# A helical minibinder against a cupin domain

The surface this binder covers is made mostly of β-strands, with a few adjoining loops. It mixes acidic side chains with tryptophans, aliphatic groups and a short basic stretch. It belongs to the target, an (S)-ureidoglycine aminohydrolase cupin domain-containing protein from Pseudomonadota.

Target sequence: MGVLNLKKLPEIAEDQLEDWGAVPEPIDSEPSLLRGLTLAENEDGSEVGVWTCTPGKWRRKIQDAEMCYFTHGSCTYTDEQGNVTEINAGDMVYFPAMSLGIWEIKEHSRNAYITYKSK

The binder has 91 residues and three helices.

Starting binder: RRRRRRRRRRRRRAYFRRVYRRARRLFQRAVDAFEFMVERSGGGGSSSAKALRRRLDRIEELLKRVKNAEDDDEKEELIREFRREAYAFLR

Predicted complex (target, then binder):
């Protein structure tokens, strides 16, 4: 696989992103809706892409280590110990593999992400 | 003309083989996520685990339909539905 380039990530129109449906375990009455686009889906299961999310709250499970860089939005992640991480546009966040927590999207959010197997 | 038809068929088969391999990897990620949740919650008998199992079973059924579909347009539609369900499950 050669070099892949996704230009002007913050400006990609929502309708150019793939429909990824509604979150599986919403805590509020209206589930967050997801859209995304993968740039690479590698044979080892690692993945690079962008995803967007509408406001909502759900229990998010993160099997593989994940780095996210947010271009838009605002959210919080509350881990199993109750620690709250506030995430805003411009922030880079790292989730260790096997993270489980409550994700609350406060504003329509967009991030670039990579998931990978960590040892 | 005959060579062009064979090349087009070969390309379509190769495309769907790649797509199906990617789908299988994505499904395995969903299985791993489910096993992670079951292990964290103390077993597969909880109401939450049963609900996730049902979603995972639906994803698996979609993958089987992708494999078995003969029509290219049907395959593409099933792949989109599979990916939609799998990515939702993984989040």
């Amino acid at each position: 696989m050669g070099v892949l380039n996704l230009k002007k990530l913050p400006e990609i129109a929502e309708d150019q992103l793939e429909d990824w449906g509604a979150v599986p375990e919403p805590i509020d009455s209206e589930p967050s809706l997801l859209r995304g686009l993968t740039l690479a889906e590698n044979e080892d299961g690692s993945e690079v892409g962008v995803w967007t999310c509408t406001p909502g709250k759900w229990r998010r499970k993160i099997q593989d280590a994940e780095m996210c860089y947010f271009t838009h939005g605002s959210c919080t992640y509350t881990d199993e110990q109750g620690n709250v991480t506030e995430i805003n546009a411009g922030d880079m966040v790292y989730f260790p593999a096997m993270s489980l927590g409550i994700w609350e999207i406060k504003e329509h959010s967009r991030n670039a992400y990579i998931t990978y197997k960590s040892k | 003309r005959r060579r062009r038809r064979r090349r087009r068929r070969r390309r379509r088969r190769a495309y769907f083989r790649r797509v199906y391999r990617r789908a299988r990897r994505l499904f395995q990620r969903a299985v791993d996520a489910f096993e992670f949740m079951v292990e964290r919650s103390g077993g597969g008998g909880s109401s939450s685990a049963k609900a996730l199992r049902r979603r995972l079973d639906r994803i698996e059924e979609l993958l089987k339909r992708v494999k078995n579909a003969e029509d290219d347009d049907e395959k593409e539609e099933l792949i989109r539905e599979f990916r939609r369900e799998a990515y939702a499950f993984l989040r």

All structures and binding outcomes here are computed, not measured. Each variant is compared with the parent, the best design up to that point.

## 1. Ser48Arg

Ser48Arg makes predicted binding stronger. In helix 2 of the binder, serine hydrogen-bonds to target Glu25. Arginine packs against that loop residue and forms a salt bridge with it, which probably outweighs the cost of approaching the like charge of target Arg59. Other contacts shift too: binder Arg29 and Arg55 gain hydrogen bonds to the target backbone, while binder Arg83 loses target Glu18. This variant becomes the parent.

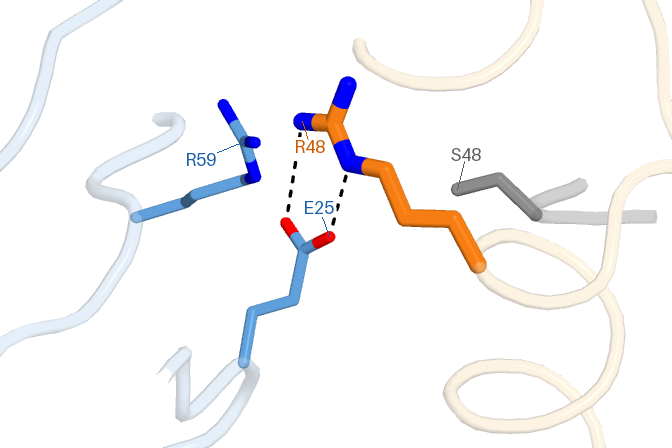
Ser48Arg beside target Glu25 and Arg59, with the old side chain in gray, the new one in orange and target residues in blue. The close-ups each come from a single predicted structure, whose polar contacts are dashed; a bond that most other predictions lack is treated as absent in the text.

## 2. Leu26Val

Per the model, Leu26Val probably leaves recognition of the target intact. The helix 1 leucine rests against target Glu41, which the shorter valine only grazes. That contact may be worth little, or new salt bridges from binder Arg83 and Arg84 may offset its loss. The parent keeps leucine.

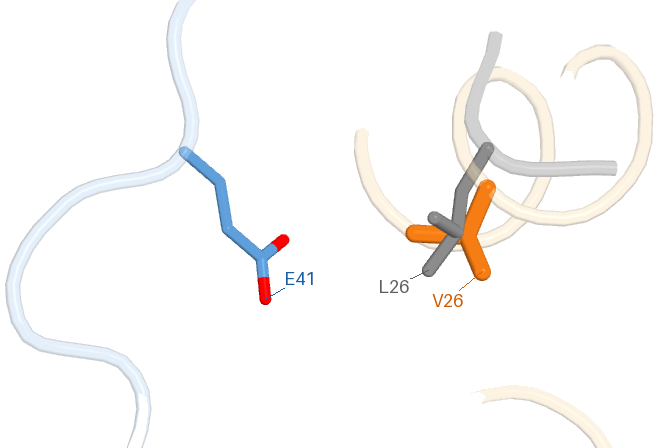
Leu26Val with target Glu41.

## 3. Glu77Arg

Glu77Arg comes out as a neutral change in predicted binding. Neither side chain at this helix 3 position holds a contact with the target, which likely explains why even a charge reversal passes unnoticed. The mutation is not kept.

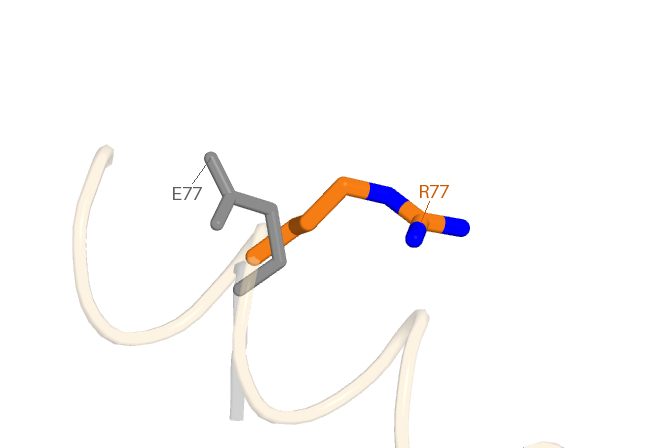
Glu77Arg, with no target residue close enough to draw.

## 4. Asn68Glu

The binder with Asn68Glu should bind the target about as avidly as the parent, in the model's estimate. The mutation adds a negative charge to helix 2, but neither asparagine nor glutamate engages the target there. The parent stands.

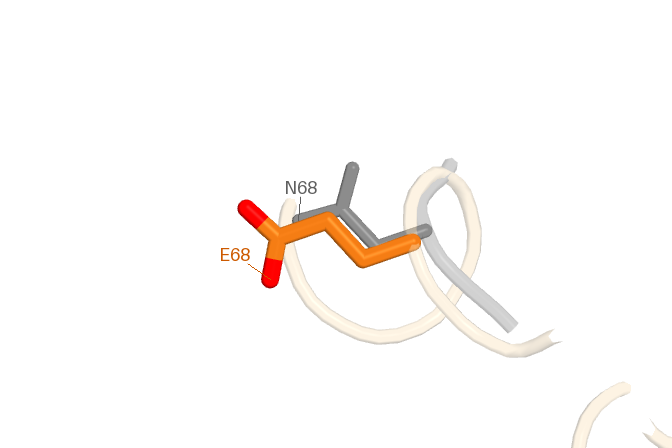
Asn68Glu, with no target residue in range to be shown.

## 5. Arg25Gly

Arg25Gly makes no appreciable difference to predicted binding. Glycine gives up the packing of this helix 1 arginine against target Glu43. Binder Arg22, about a turn away, forms a salt bridge with the same glutamate and may compensate. Arg25 stays in the parent.

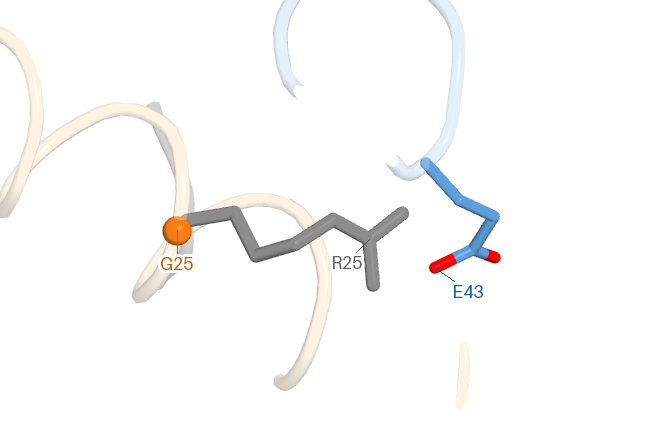
Arg25Gly with target Glu43.

## 6. Leu26Ile

The model suggests that Leu26Ile preserves recognition of the target. Isoleucine packs against target Glu41 as leucine does, and binder Arg22 now touches that residue too. Together with the valine result, this implies that the exact aliphatic shape at position 26 matters little. Leucine remains.

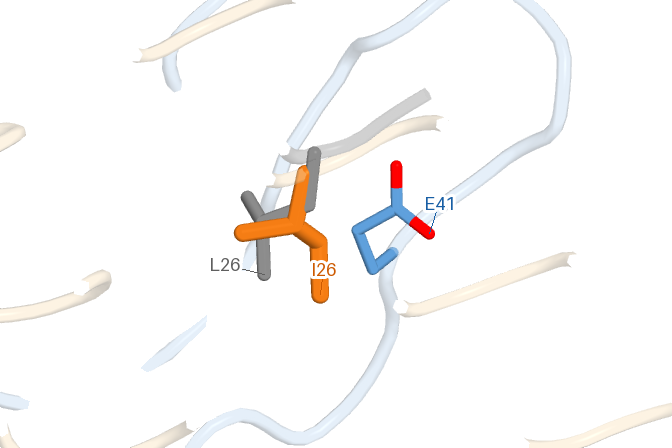
Leu26Ile with target Glu41.

## 7. Arg40Gly

Arg40Gly is a predicted setback. This helix 1 arginine forms a salt bridge with target Glu80, hydrogen-bonds to the backbone of target Met98 and lies against target Leu100. Glycine does none of this and also favors a helix less. Binder Arg83 picks up contacts with target Glu18 and Thr38, but these apparently cannot replace a side chain that supplies charge, hydrogen bonding and packing at once. The mutation is dropped.

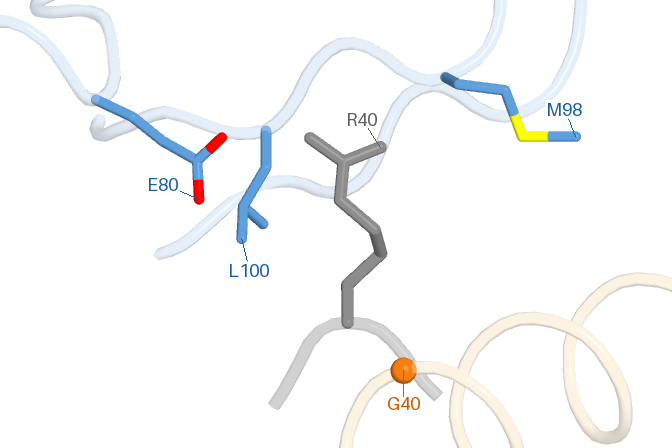
Arg40Gly with target Glu80, Met98 and Leu100.

## 8. Phe89Trp

The binder with Phe89Trp is expected to bind less avidly than the parent. In helix 3, phenylalanine packs against target Lys61, and its backbone hydrogen-bonds to that residue. Tryptophan keeps the packing but loses the hydrogen bond, and binder Leu52 also comes away from the lysine. The larger ring may push the surrounding backbone out of position. Phenylalanine stays.

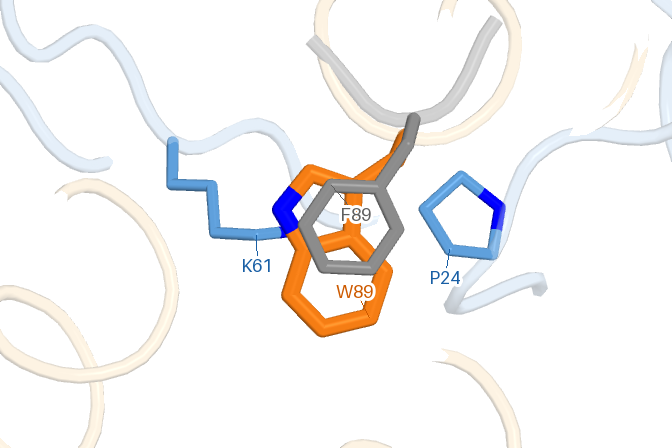
Phe89Trp with target Pro24 and Lys61.

## 9. Phe36Met

Phe36Met makes predicted binding weaker. The helix 1 phenylalanine sits against target Lys61, Ile62, Gln63, Met98 and Leu100, and methionine reaches all the same residues. The contacts alone therefore do not explain the result. A flat, rigid ring may fill this patch better than a flexible chain. The parent is unchanged.

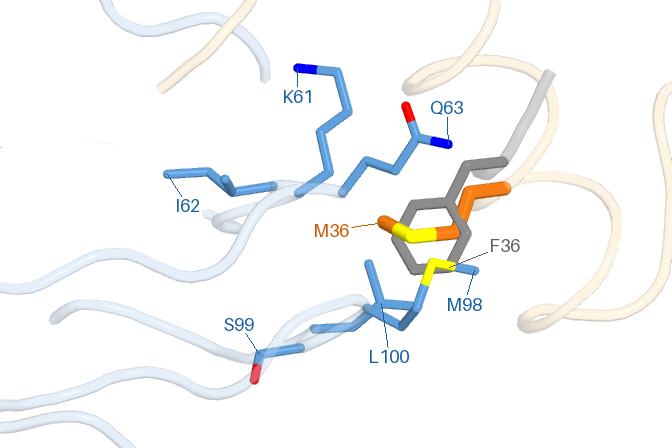
Phe36Met with target Lys61, Ile62, Gln63, Met98, Ser99 and Leu100.

## 10. Arg55Leu

According to the model, Arg55Leu probably impairs recognition of the target. From helix 2, arginine hydrogen-bonds to the backbone of target Ala22, Val23 and Pro24 while packing against the proline. Leucine retains the packing, but its side chain has no hydrogen-bond donors. Binder Met37 and Leu52 also lose touch with target Lys61. The arginine's hold on the exposed backbone seems to be what matters, and it is retained.

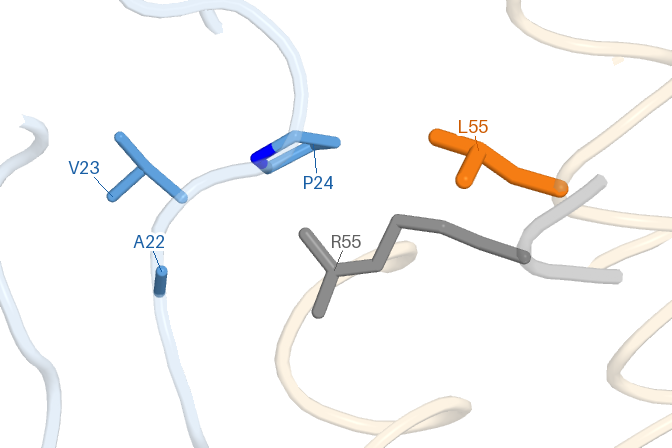
Arg55Leu with target Ala22, Val23 and Pro24.

## 11. Ala88Ile

Ala88Ile is a large setback in the prediction. The helix 3 alanine sits against target Trp20. Isoleucine extends that packing to target Gly21 and Ala22, but binder Arg55 loses its hydrogen bonds to the backbone of target Ala22, Val23 and Pro24. The branched side chain probably crowds a tight spot and disturbs the arginine, so touching more of the target brings no benefit. Alanine stays.

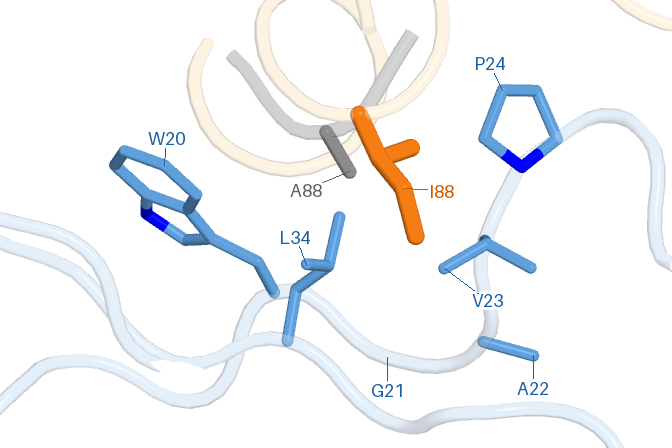
Ala88Ile with target Trp20, Gly21, Ala22, Val23, Pro24 and Leu34.

## 12. Leu90Val

With Leu90Val, the binder is predicted to hold the target less avidly than the parent does. Leucine, at the end of helix 3, only brushes target Ile62, whereas the valine variant makes a backbone hydrogen bond to target Arg60. That local gain does not account for the outcome. The cause may lie in helix 1, where binder Arg25, Arg29 and Phe36 lose contacts with target Glu43, Gly45 and Gln63, respectively. The mutation is set aside.

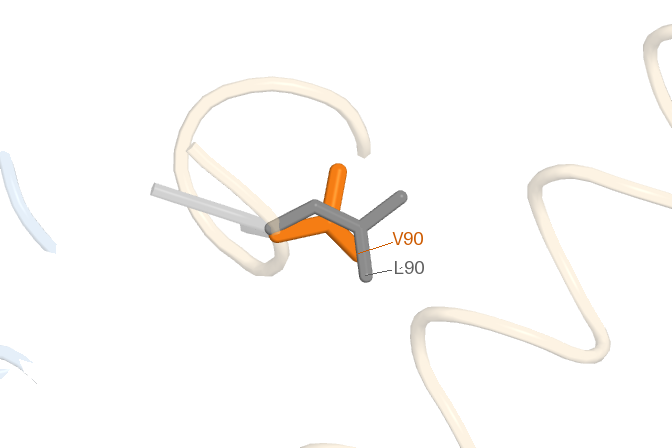
Leu90Val, with no target residue near enough to draw.

## 13. Tyr87His

Tyr87His leaves predicted binding about the same. The helix 3 tyrosine packs against target Trp20, Thr38 and Glu47, and hydrogen-bonds to target Thr38 and Glu41. The smaller histidine keeps only the Trp20 packing and the Glu41 hydrogen bond. Tyrosine's additional contacts thus appear to add little. The parent does not change.

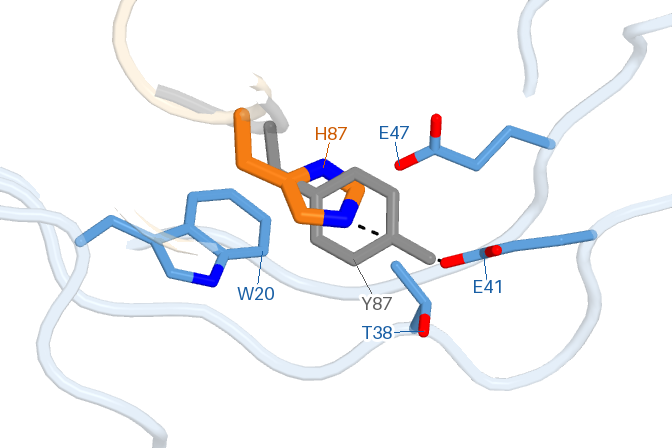
Tyr87His with target Trp20, Thr38, Glu41 and Glu47.

## 14. Tyr87Lys

Per the model, Tyr87Lys probably enhances recognition of the target. Like tyrosine, lysine packs against target Trp20, Thr38 and Glu47 and hydrogen-bonds to the threonine. It also forms salt bridges with target Glu41 and Glu47. A full positive charge between these carboxylates is the likely advantage, since tyrosine is neutral and histidine mostly so. Binder Arg25 loses its contact with target Glu43. This variant, carrying Ser48Arg/Tyr87Lys, becomes the parent.

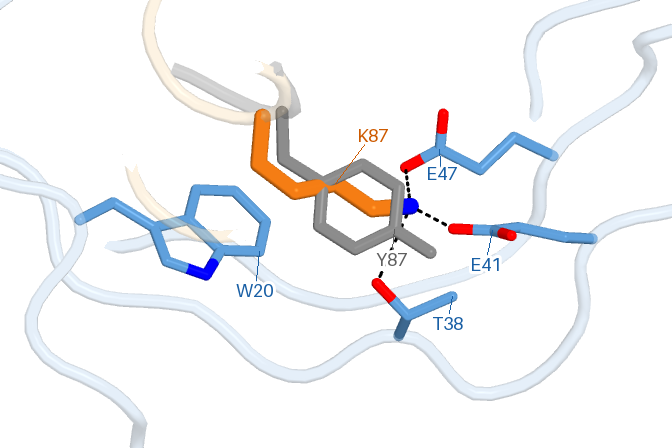
Tyr87Lys with target Trp20, Thr38, Glu41 and Glu47.

## 15. Arg4Thr

The computed verdict on Arg4Thr is a neutral change. The position lies in the arginine-rich start of helix 1, and neither residue has a lasting contact with the target. This particular charge seems dispensable, but the mutation is not carried forward.

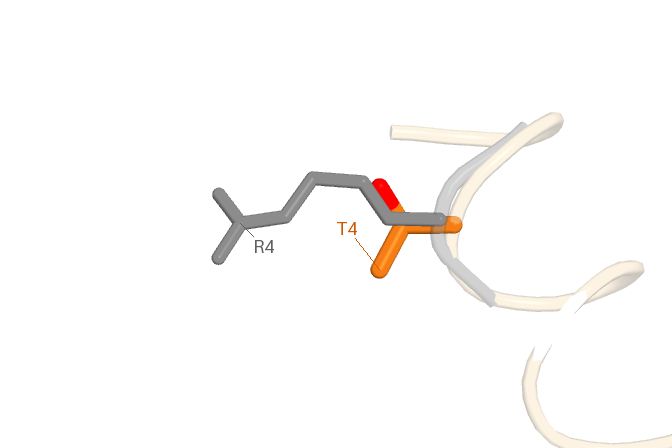
Arg4Thr, with no target residue close enough to show.

## 16. Arg1Asn

The binder with Arg1Asn is expected to bind as avidly as the parent. Its first residue precedes helix 1 and has no steady partner on the target as either arginine or asparagine. The parent is retained.

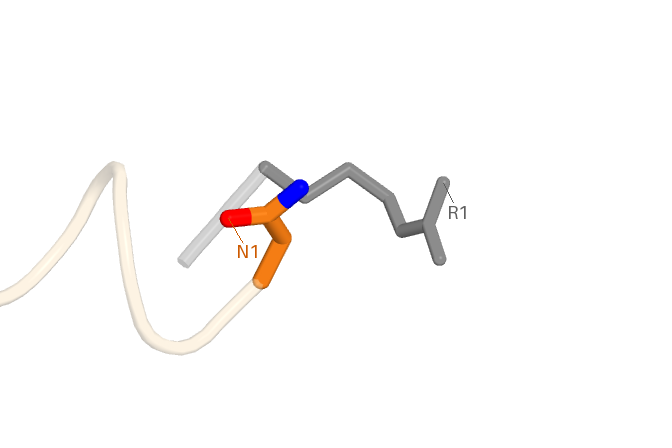
Arg1Asn, with the old binder laid onto the new pose and no target residue near enough to draw.

## 17. Arg29His

Arg29His weakens predicted binding. The helix 1 arginine packs against target Gly45, hydrogen-bonds to its backbone and forms a salt bridge with target Glu47. Histidine keeps only the packing, presumably because it lacks the reach and dependable charge needed for the rest. Binder Arg25 regains target Glu43, but the variant still falls short and is dropped.

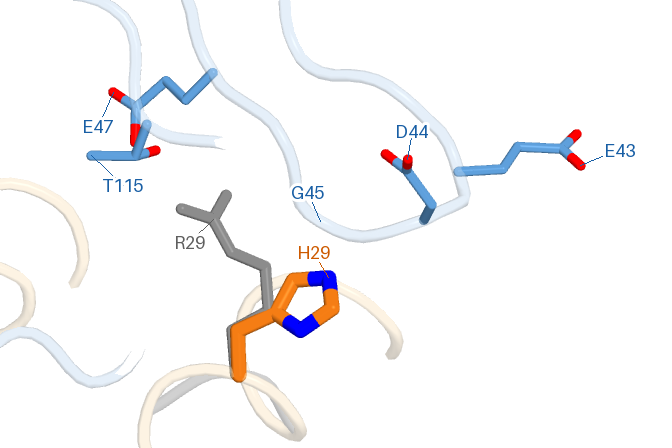
Arg29His with target Glu43, Asp44, Gly45, Glu47 and Thr115.

## 18. Arg8Pro

In the model, Arg8Pro probably leaves recognition of the target unaffected. Proline tends to disrupt a helix, but this position early in helix 1 makes no stable target contact before or after the mutation. Any local distortion apparently spares the interface. Arginine remains.

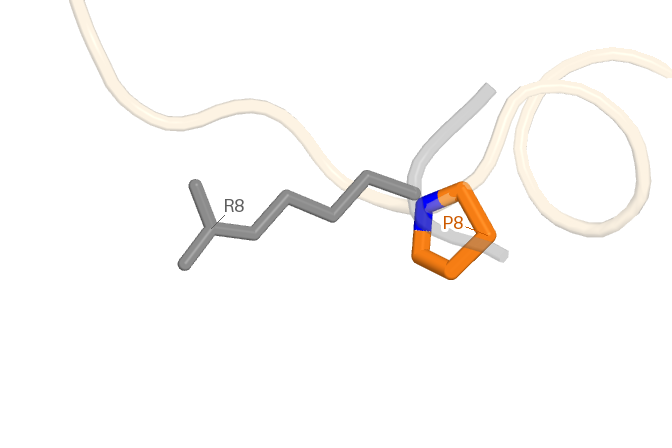
Arg8Pro, with no target residue within drawing range.

## 19. Phe36Leu

Phe36Leu is predicted to be a setback. Leucine still touches target Gln63 and Met98, but not target Lys61, Ile62 or Leu100. Binder Arg40 also loses its hydrogen bond to the backbone of target Met98. Since leucine covers less of the patch and methionine falls short even while covering it, the broad aromatic ring seems the best fit of the three. Phenylalanine stays.

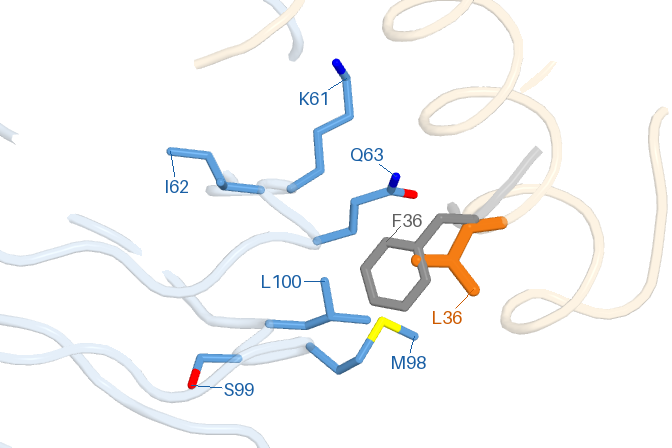
Phe36Leu with target Lys61, Ile62, Gln63, Met98, Ser99 and Leu100.

## The resulting design

The best design is Ser48Arg/Tyr87Lys. Its predicted binding is far better than that of the starting binder, and its interface is modelled with confidence.

Final binder: RRRRRRRRRRRRRAYFRRVYRRARRLFQRAVDAFEFMVERSGGGGSSRAKALRRRLDRIEELLKRVKNAEDDDEKEELIREFRREAKAFLR

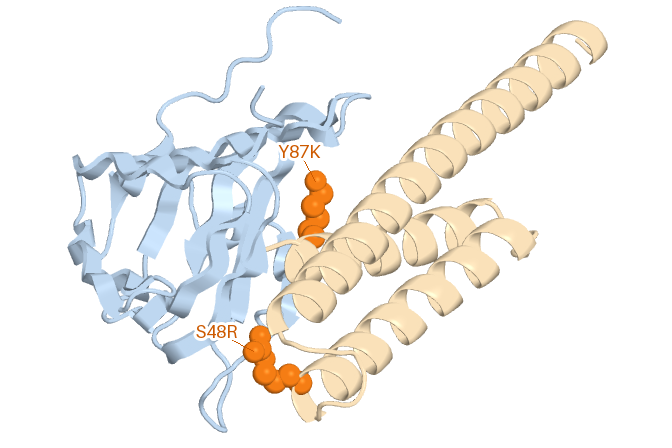
The final complex, with the target in pale blue, the binder in pale orange and the side chains that differ from the start as orange spheres.

## What this target wants from a binder

The predictions favor long, positively charged side chains placed directly against the target's glutamates. Binder Arg48 pairs with target Glu25, binder Lys87 with target Glu41 and Glu47, binder Arg29 with target Glu47, and binder Arg40 with target Glu80. Arginine also suits the target's exposed backbone, which it binds from positions 29, 40 and 55. Charge changes away from the interface, at binder positions 1, 4, 8, 68 and 77, have little computed effect, and positions 25 and 26 at its edge are similarly tolerant.

The nonpolar positions appear more particular about shape. The models prefer phenylalanine at binder position 36, over the patch around target Met98 and Leu100, and at 89, against target Lys61. They also favor a small alanine at 88, beside target Trp20, and leucine over valine at 90. Binder Met37, Leu52, Arg83, Arg84 and Arg91 complete the interface, with Arg91 lying against target Trp20, Trp51 and Trp58, though no variant tests these binder positions.

The changes the predictions disfavor are removing the arginines that bind the target backbone, trading the ring at 36 for a nonaromatic chain, and enlarging residue 89 or, above all, residue 88.